# Mutating a minibinder against a GntR family repressor

An aspartate stood out in the binding site, its negative charge set on a helix among methionine, leucine and alanine side chains. It belonged to the target, the GntR family transcriptional repressor for the pyruvate dehydrogenase complex from Longimicrobium.

Target sequence: MEDRPGRVQRQSLSDELAQRVRRLIQQRDLQPGDRLPSILRLARDFGVAPPTVREALRKLEMLGVVDIRHGLGVFVGSDSDPLLVRNPFEGAPGARMLLDLVDARISIEPTCVALAAENATPAQLAALGALLDRAEEALPAAEAALNEANLGFHREIARASGNLVLHQLLDALGTAMRQEQRIVNHTRPLRERFHAEHLAILRALEQRDPAQAVERMRTHLEGVRQALLTAGSPDINPT

Starting minibinder, 66 residues: MTPREQAYELLARLRAADPSELVKGVISGIRFFLRAGEENPEQWAEFLRAAETFVEQTEAAERRRQ

Here is the predicted structure of the unmutated complex.
């Protein structure tokens, strides 16, 4: 129970310092590109040795929170999210953490669908159609069945791409994608809209049109991203 | 090497790689797991294995260009 690997609290001094740097960014309302105090100043202010600060900043740099520029200093990074917004679906990754998931999907799935437009067999296209038939039957009332059919649709496109590594990457995200589906299909207008978008993607695949498939997948996933942002806002959560 | 140490190593290698949409996607996937914790250790291990293969392929392709 005590001293578990992967816990930020009490795991290392550098993890504690990384949390303090995140709070500093928030408290001073620093924006991407703004300069942070030097390593020597941070070490003095936090009462630790400079190598410990350097390790904390390196961890933050790997997450995109800071940007270490040799000879110029330390700056706030482009992915500096100082807060984890509490998800109203407690027990699953919060909506902010799911943004990293959907950003991964936005960057990977358009490549999968472009390859699937060229590589999918007629049997694979028929399987995609069958998944969307199941999704359509589930739209009115069978939310769990809808979410599973939708997950299967995206994973089958990755499989039909013919790129094993891309398929394996998306397959490994499956549990988190299920949680994402619960959030974004919560309202009937959203799940009906996303189903129509899936049908449009399948039509582009059947036409062997990679450019349309990419455009439609990207637009669809950007809509998913927006739905996550809306669900994650405490002031506008439509429960 | 722990899964978290492997994840940081892969991020360092990906940030050194030529930028592409796929590189960005794998970075985002690793960040998701680092922020969400290890609630699904089997899927985390599967993702890191696929990410390692991706990074190795990316580095090999870049070496051939040189």
């Amino acid at each position: 129970m005590e001293d578990r690997p992967g816990r930020v609290q009490r795991q290392s001094l550098s993890d504690e310092l990384a949390q303090r740097v995140r709070r500093l960014i928030q408290q001073r309302d620093l924006q991407p590109g703004d300069r942070l105090p030097s390593i020597l100043r941070l070490a003095r202010d936090f009462g630790v040795a400079p190598p410990t600060v350097r390790e904390a900043l390196r961890k933050l740099e790997m997450l995109g929170v800071v940007d270490i520029r040799h000879g110029l200093g330390v700056f706030v990074g482009s992915d500096s999210d100082p807060l984890l917004v509490r998800n109203p679906f407690e027990g699953a990754p919060g909506a902010r953490m799911l943004l990293d998931l959907v950003d991964a999907r936005i960057s990977i799935e358009p490549t999968c669908v472009a390859l699937a437009a060229e590589n999918a067999t007629p049997a694979q296209l028929a399987a995609l159609g069958a998944l969307l038939d199941r999704a359509e039957e589930a739209l009115p009332a069978a939310e769990a069945a809808l979410n599973e059919a939708n997950l299967g649709f995206h994973r089958e496109i990755a499989r039909a791409s013919g790129n094993l590594v891309l398929h394996q990457l998306l397959d490994a995200l499956g549990t988190a994608m299920r949680q994402e589906q619960r959030i974004v299909n919560h309202t009937r207008p959203l799940r009906e809209r996303f189903h129509a978008e899936h049908l449009a993607i399948l039509r582009a695949l059947e036409q062997r049109d990679p450019a349309q498939a990419v455009e439609r997948m990207r637009t669809h996933l950007e809509g998913v991203r927006q739905a996550l942002l809306t669900a994650g806002s405490p002031d506008i959560n439509p429960t | 090497m722990t899964p978290r140490e492997q994840a940081y190593e892969l991020l360092a290698r990906l940030r050194a790689a030529d930028p592409s949409e796929l590189v960005k996607g794998v970075i985002s996937g690793i960040r998701f797991f680092l922020r969400a914790g290890e609630e699904n250790p089997e899927q985390w291990a599967e993702f890191l294995r696929a990410a390692e293969t991706f990074v190795e392929q990316t580095e090999a392709a870049e070496r051939r260009r040189q």

All structures and outcomes here were computed, by predicting each complex and assessing its interface, and none was measured.

In the starting model, the binder's first helix rested on target Met62. Its second lay along the target helix bearing that aspartate, Asp100, and its third covered the target from Val165 to Thr175. Each variant added one mutation to the working design, meaning the best design up to that point.

## Leu11 to Glu

Leu11, in the binder's first helix, lay against target Met62. Replacing it with glutamate was predicted to be strongly deleterious, and the starting design was retained. The variant could not be placed reliably on the target. A carboxylate probably made a poor partner for methionine, which offers little to replace the water a charged group sheds on burial.

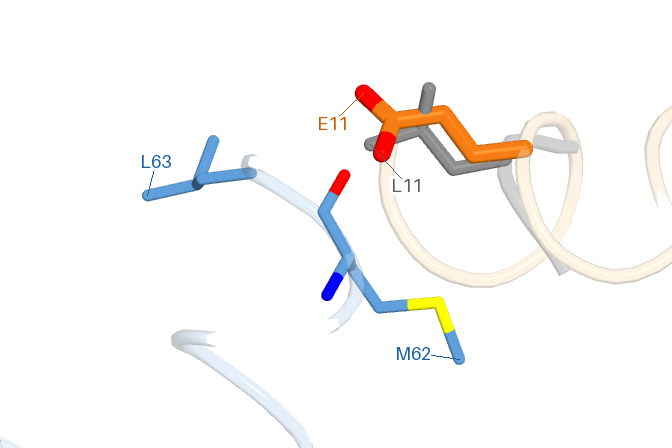
Leu11 to Glu, overlaid on the earlier pose, with the old side chain in gray, the new one in orange, and target Met62 and Leu63 in blue. In every panel, a dashed line is a polar contact in that particular model; the description keeps to bonds found in a majority of the models.

## Phe32 to Leu

In the binder's second helix, Phe32 sat among target Met97, Asp100, Leu101 and Ala176. The leucine variant was expected to be a much weaker binder and was set aside. No trustworthy complex emerged. Hydrophobicity alone seemed insufficient, perhaps because the shorter, branched side chain could not span this pocket between target helices.

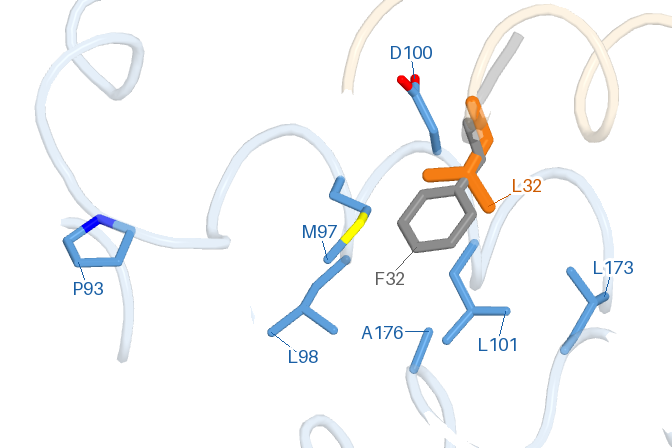
Phe32 to Leu, with target residues including Met97, Asp100, Leu101, Leu173 and Ala176.

## Gly25 to Glu

Gly25, also in the binder's second helix, only grazed target Ala104, Ser107 and Ile108. Glutamate here was predicted to be highly deleterious, so glycine stayed. The variant's position on the target was uncertain. Glycine's lack of a side chain may have let the helices approach closely, leaving no room for a long, charged replacement.

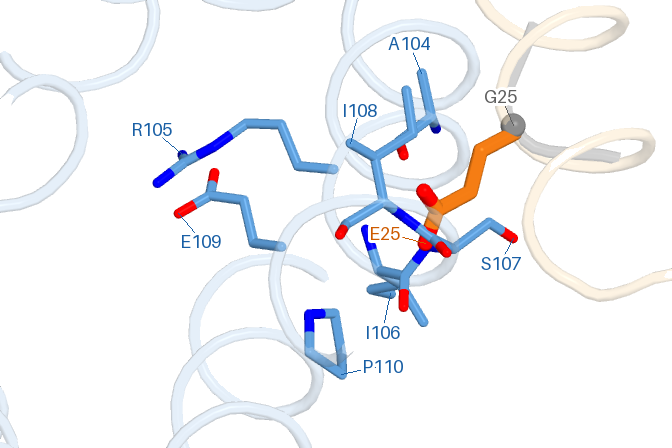
Gly25 to Glu, overlaid on the earlier pose near target Ala104, Ser107 and Ile108.

## Arg31 to Tyr

From the second helix, binder Arg31 formed salt bridges with target Asp79 and Asp100. A much weaker binder was expected with tyrosine, and the mutation was dropped. Modelling gave no dependable arrangement of the chains. The likely cost was the positive charge, since a neutral phenol can donate a hydrogen bond to aspartate but cannot form an ion pair.

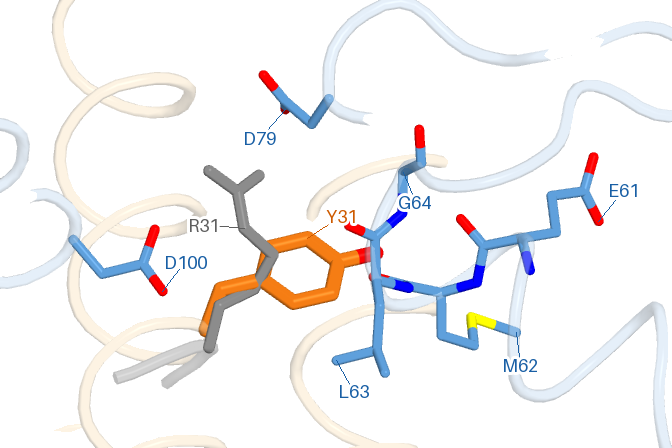
Arg31 to Tyr, overlaid on the earlier pose, with target Glu61 through Gly64, Asp79 and Asp100.

## Phe32 to Met

Binder Phe32, whose ring contacted target Met97, Asp100, Leu101 and Ala176, was next changed to methionine. This mutation was predicted to be beneficial, and the variant became the working design.

Met32 kept those neighbors and also reached target Leu173, although binder Arg31 lost its salt bridge to Asp100 in this model. Being long, unbranched and flexible, methionine probably followed the shape of the pocket better than either a rigid ring or leucine.

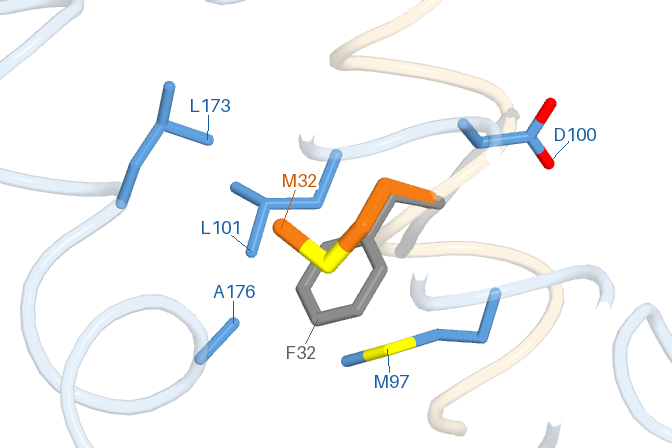
Phe32 to Met, among target Met97, Asp100, Leu101, Leu173 and Ala176.

## Gln43 to Glu

Gln43, in the binder's third helix, touched target Ala172 and hydrogen-bonded to both the backbone and side chain of Thr175. With glutamate in its place, the variant was expected to be a stronger binder, and Glu43 joined Met32 in the working design.

Glu43 preserved these interactions and added close packing against Thr175. Glutamate has nearly the shape of glutamine, and its charged oxygens may have accepted hydrogen bonds more strongly in the same space.

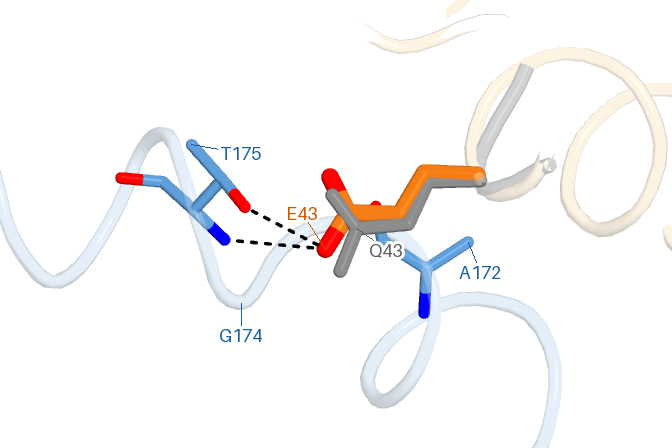
Gln43 to Glu, beside target Ala172, Gly174 and Thr175.

## Phe47 to Met

A turn farther along the third helix, binder Phe47 covered target Leu169, Ala172 and Leu173. Methionine was predicted to be strongly deleterious at this position and was not adopted.

Met47 touched the same residues, but binder Phe33 lost contact with target Leu173, and binder Asn40, in a loop, with target Thr175. The broad ring may have braced the surrounding interface in a way that a flexible chain could not.

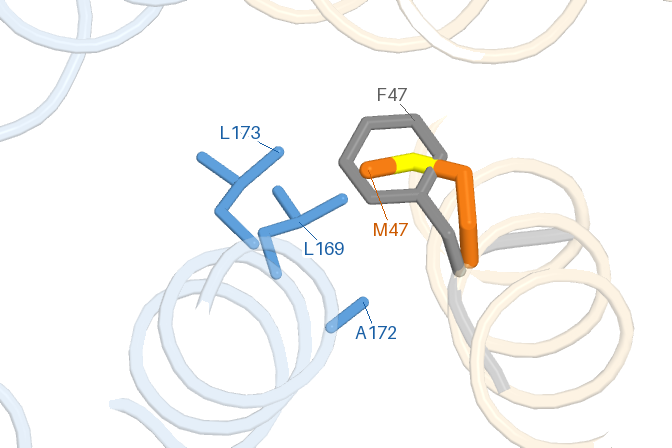
Phe47 to Met, with target Leu169, Ala172 and Leu173.

## Glu43 to Leu

Leucine replaced binder Glu43, which had rested on target Ala172 and Thr175 and hydrogen-bonded to the latter. The result was expected to be a far weaker binder, so Glu43 remained.

Leu43 kept only the packing against Thr175. Elsewhere, binder Arg31 gained a hydrogen bond to the backbone of target Met62, while binder Arg35 and Asn40 came away from target Met97 and Thr175, respectively. Losing the hydrogen bonds to Thr175 was the simplest explanation.

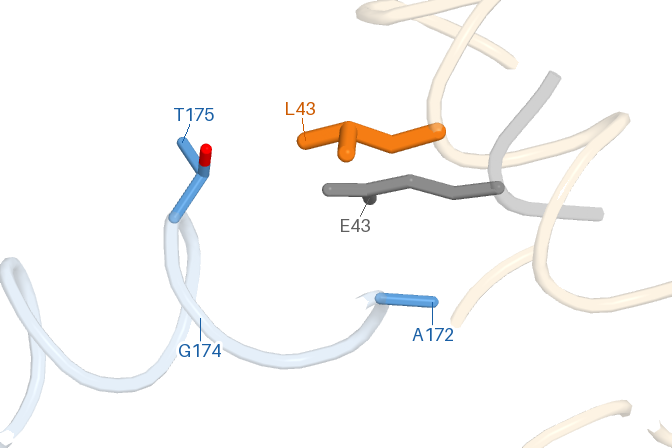
Glu43 to Leu, near target Ala172, Gly174 and Thr175.

## Ala36 to Ile

The methyl group of Ala36, in the binder's second helix, met target Met97. Enlarging it to isoleucine was predicted to be severely deleterious, and alanine was kept. The variant had no well-defined placement. A bulky, beta-branched residue may have crowded Met97, and isoleucine also favors helices less than alanine does.

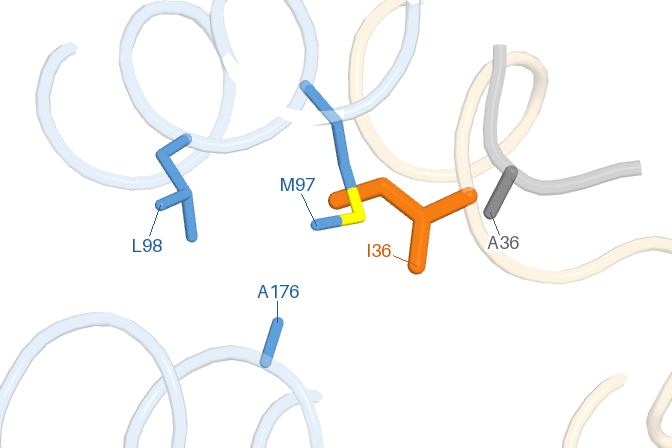
Ala36 to Ile, overlaid on the earlier pose, with target Met97, Leu98 and Ala176.

## Met32 to Trp

Binder Met32 occupied the pocket formed by target Met97, Asp100, Leu101, Leu173 and Ala176. The tryptophan variant was expected to be a weaker binder and did not replace the working design.

Trp32 hydrogen-bonded to the Met97 backbone and lay against Asp100, Leu101 and Ala176, but the packing with Met97 and Leu173 was gone. The new bond apparently did not make up for the poorer fit of a large, rigid indole.

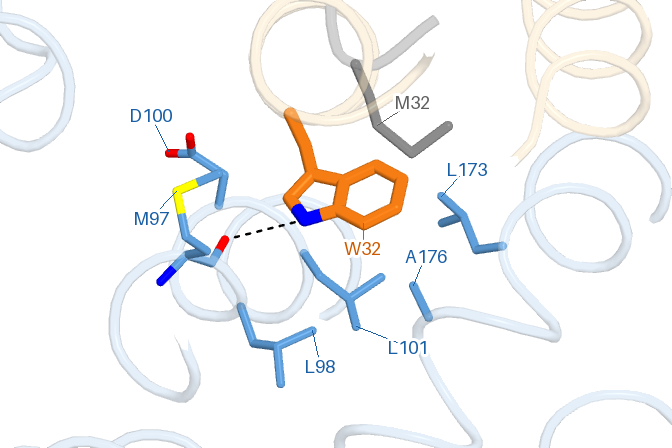
Met32 to Trp, with target Met97, Leu98, Asp100, Leu101, Leu173 and Ala176.

## Glu21 to His

Near the start of the second helix, binder Glu21 hydrogen-bonded to target Ser107. The mutation to histidine was predicted to be strongly deleterious and was discarded.

His21 scarcely reached Ser107, and the binder shifted on the target. Binder Leu11 and Arg31 lost their packing with target Met62 and Leu63, respectively, while binder Arg35 moved away from the like charge of target Arg22. The hydrogen bond may have helped set the orientation of the whole binder.

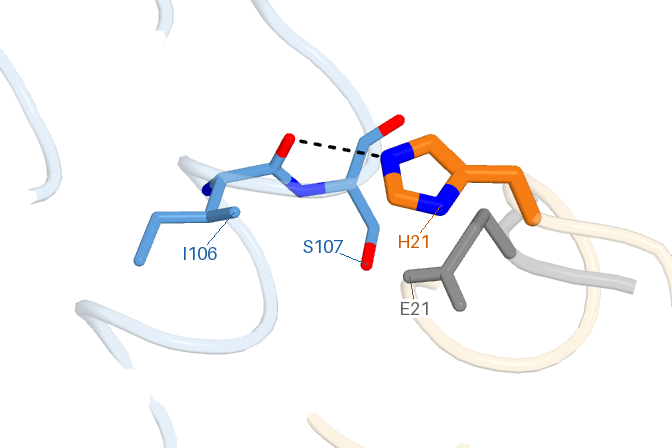
Glu21 to His, beside target Ile106 and Ser107.

## Phe33 to Leu

Phe33, in the binder's second helix, leaned on target Leu173. With leucine there, the variant was expected to be a much weaker binder, and the ring was retained.

Leu33 made no consistent contact with the target, which suggested that it was too short to reach Leu173. Binder Arg35 again parted from target Arg22, but any relief of repulsion seemed too small to compensate.

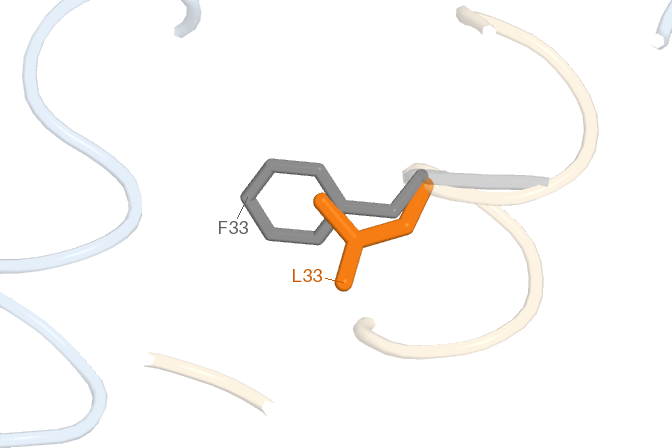
Phe33 to Leu, with no target residue near enough to be drawn.

## Thr53 to Asn

In the third helix, binder Thr53 sat against target Val165. Asparagine was predicted to be deleterious, leaving the working design unchanged.

Asn53 only brushed target Val165 and Gln168, and binder Arg35 was no longer close to target Arg22. Threonine's methyl group probably offered the valine a nonpolar surface that an amide lacked.

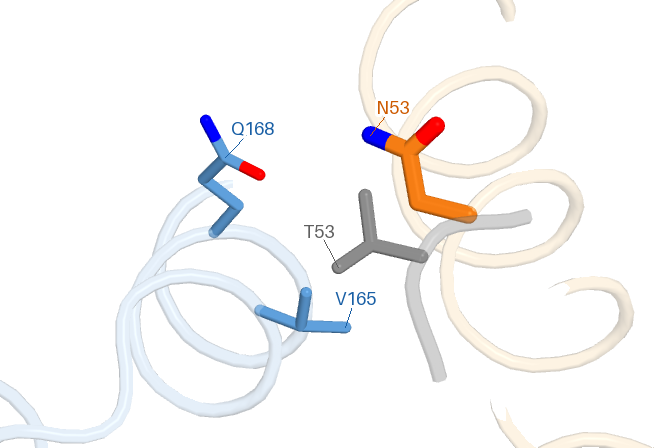
Thr53 to Asn, with target Val165 and Gln168.

## Phe33 to Tyr

Tyrosine added a hydroxyl to the ring of binder Phe33, the neighbor of target Leu173. The addition was predicted to be highly deleterious and was not carried forward.

Tyr33 hydrogen-bonded to the backbone of target Ala172 instead of packing against Leu173, and binder Glu43 lost its contact with Ala172. Satisfying the hydroxyl may have drawn the ring out of place. As with leucine, the poorer prediction accompanied loss of the Leu173 contact.

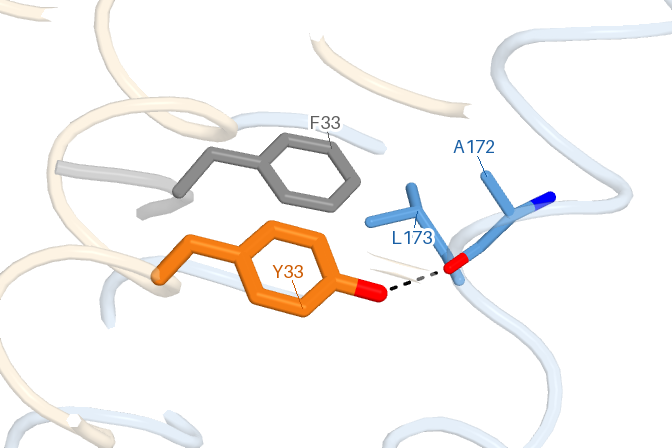
Phe33 to Tyr, near target Ala172 and Leu173.

## Thr53 to Ile

Binder Thr53, in contact with target Val165, was changed to isoleucine. This mutation was predicted to be neutral, and threonine stayed in the working design.

Ile53 also rested on Val165. Both residues are beta-branched and carry nonpolar surface, so preserving this contact seemed sufficient, with no evident reward for extra hydrophobicity.

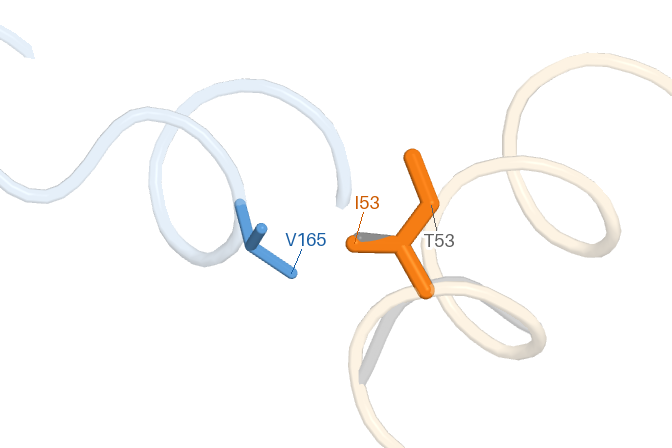
Thr53 to Ile, beside target Val165.

## Glu43 to Phe

Phenylalanine took the place of binder Glu43, which had touched target Ala172 and Thr175 and hydrogen-bonded to the threonine. A far weaker binder was expected, and glutamate was kept. The complex could not be modelled with confidence. Like leucine, phenylalanine has no side-chain group to supply those hydrogen bonds, and its bulk may have added a clash.

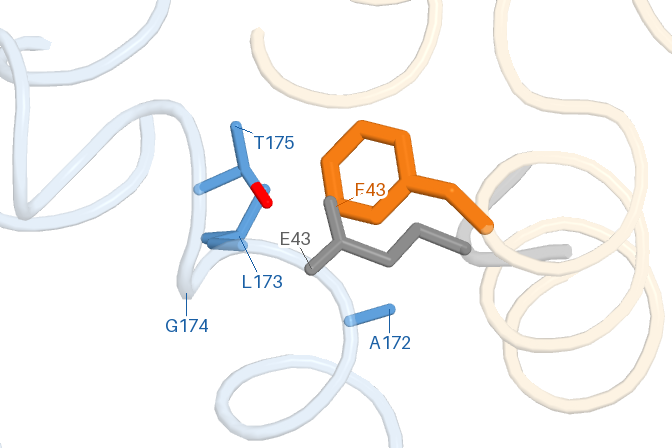
Glu43 to Phe, overlaid on the earlier pose, with target Ala172 through Thr175.

## The final design: Phe32 to Met and Gln43 to Glu

The best design carried Met32 and Glu43. It was expected to be a much stronger binder than the starting design, and its interface was predicted with confidence. In its model, binder Arg31 again paired with both target Asp79 and Asp100.

Final sequence: MTPREQAYELLARLRAADPSELVKGVISGIRMFLRAGEENPEEWAEFLRAAETFVEQTEAAERRRQ

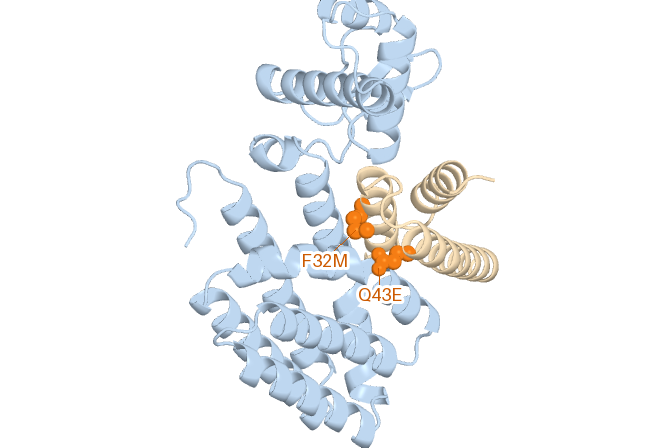
The whole final complex, with the target in pale blue, the binder in pale orange, and the mutated side chains Met32 and Glu43 as orange spheres.

## What the target wanted from a binder

The predictions favored a closely fitted hydrophobic center. Methionine did best of the residues tried at binder position 32, reaching from target Met97 to Leu173, while phenylalanine was preferred at positions 33 and 47, both against Leu173. Farther out, binder Leu11 suited target Met62, and either threonine or isoleucine at position 53 suited target Val165. Binder Leu22, Ser28 and Ala50 also contributed packing but were never varied.

Around that center, the models favored specific polar partners: binder Arg31 for target Asp79 and Asp100, binder Glu21 for target Ser107, and binder Glu43 for target Thr175.

They disfavored the larger residues tried at binder Gly25 and Ala36, a negative charge at position 11, and nonpolar side chains at position 43. Even conservative changes in the center, such as phenylalanine to leucine or tyrosine, were predicted to weaken binding greatly.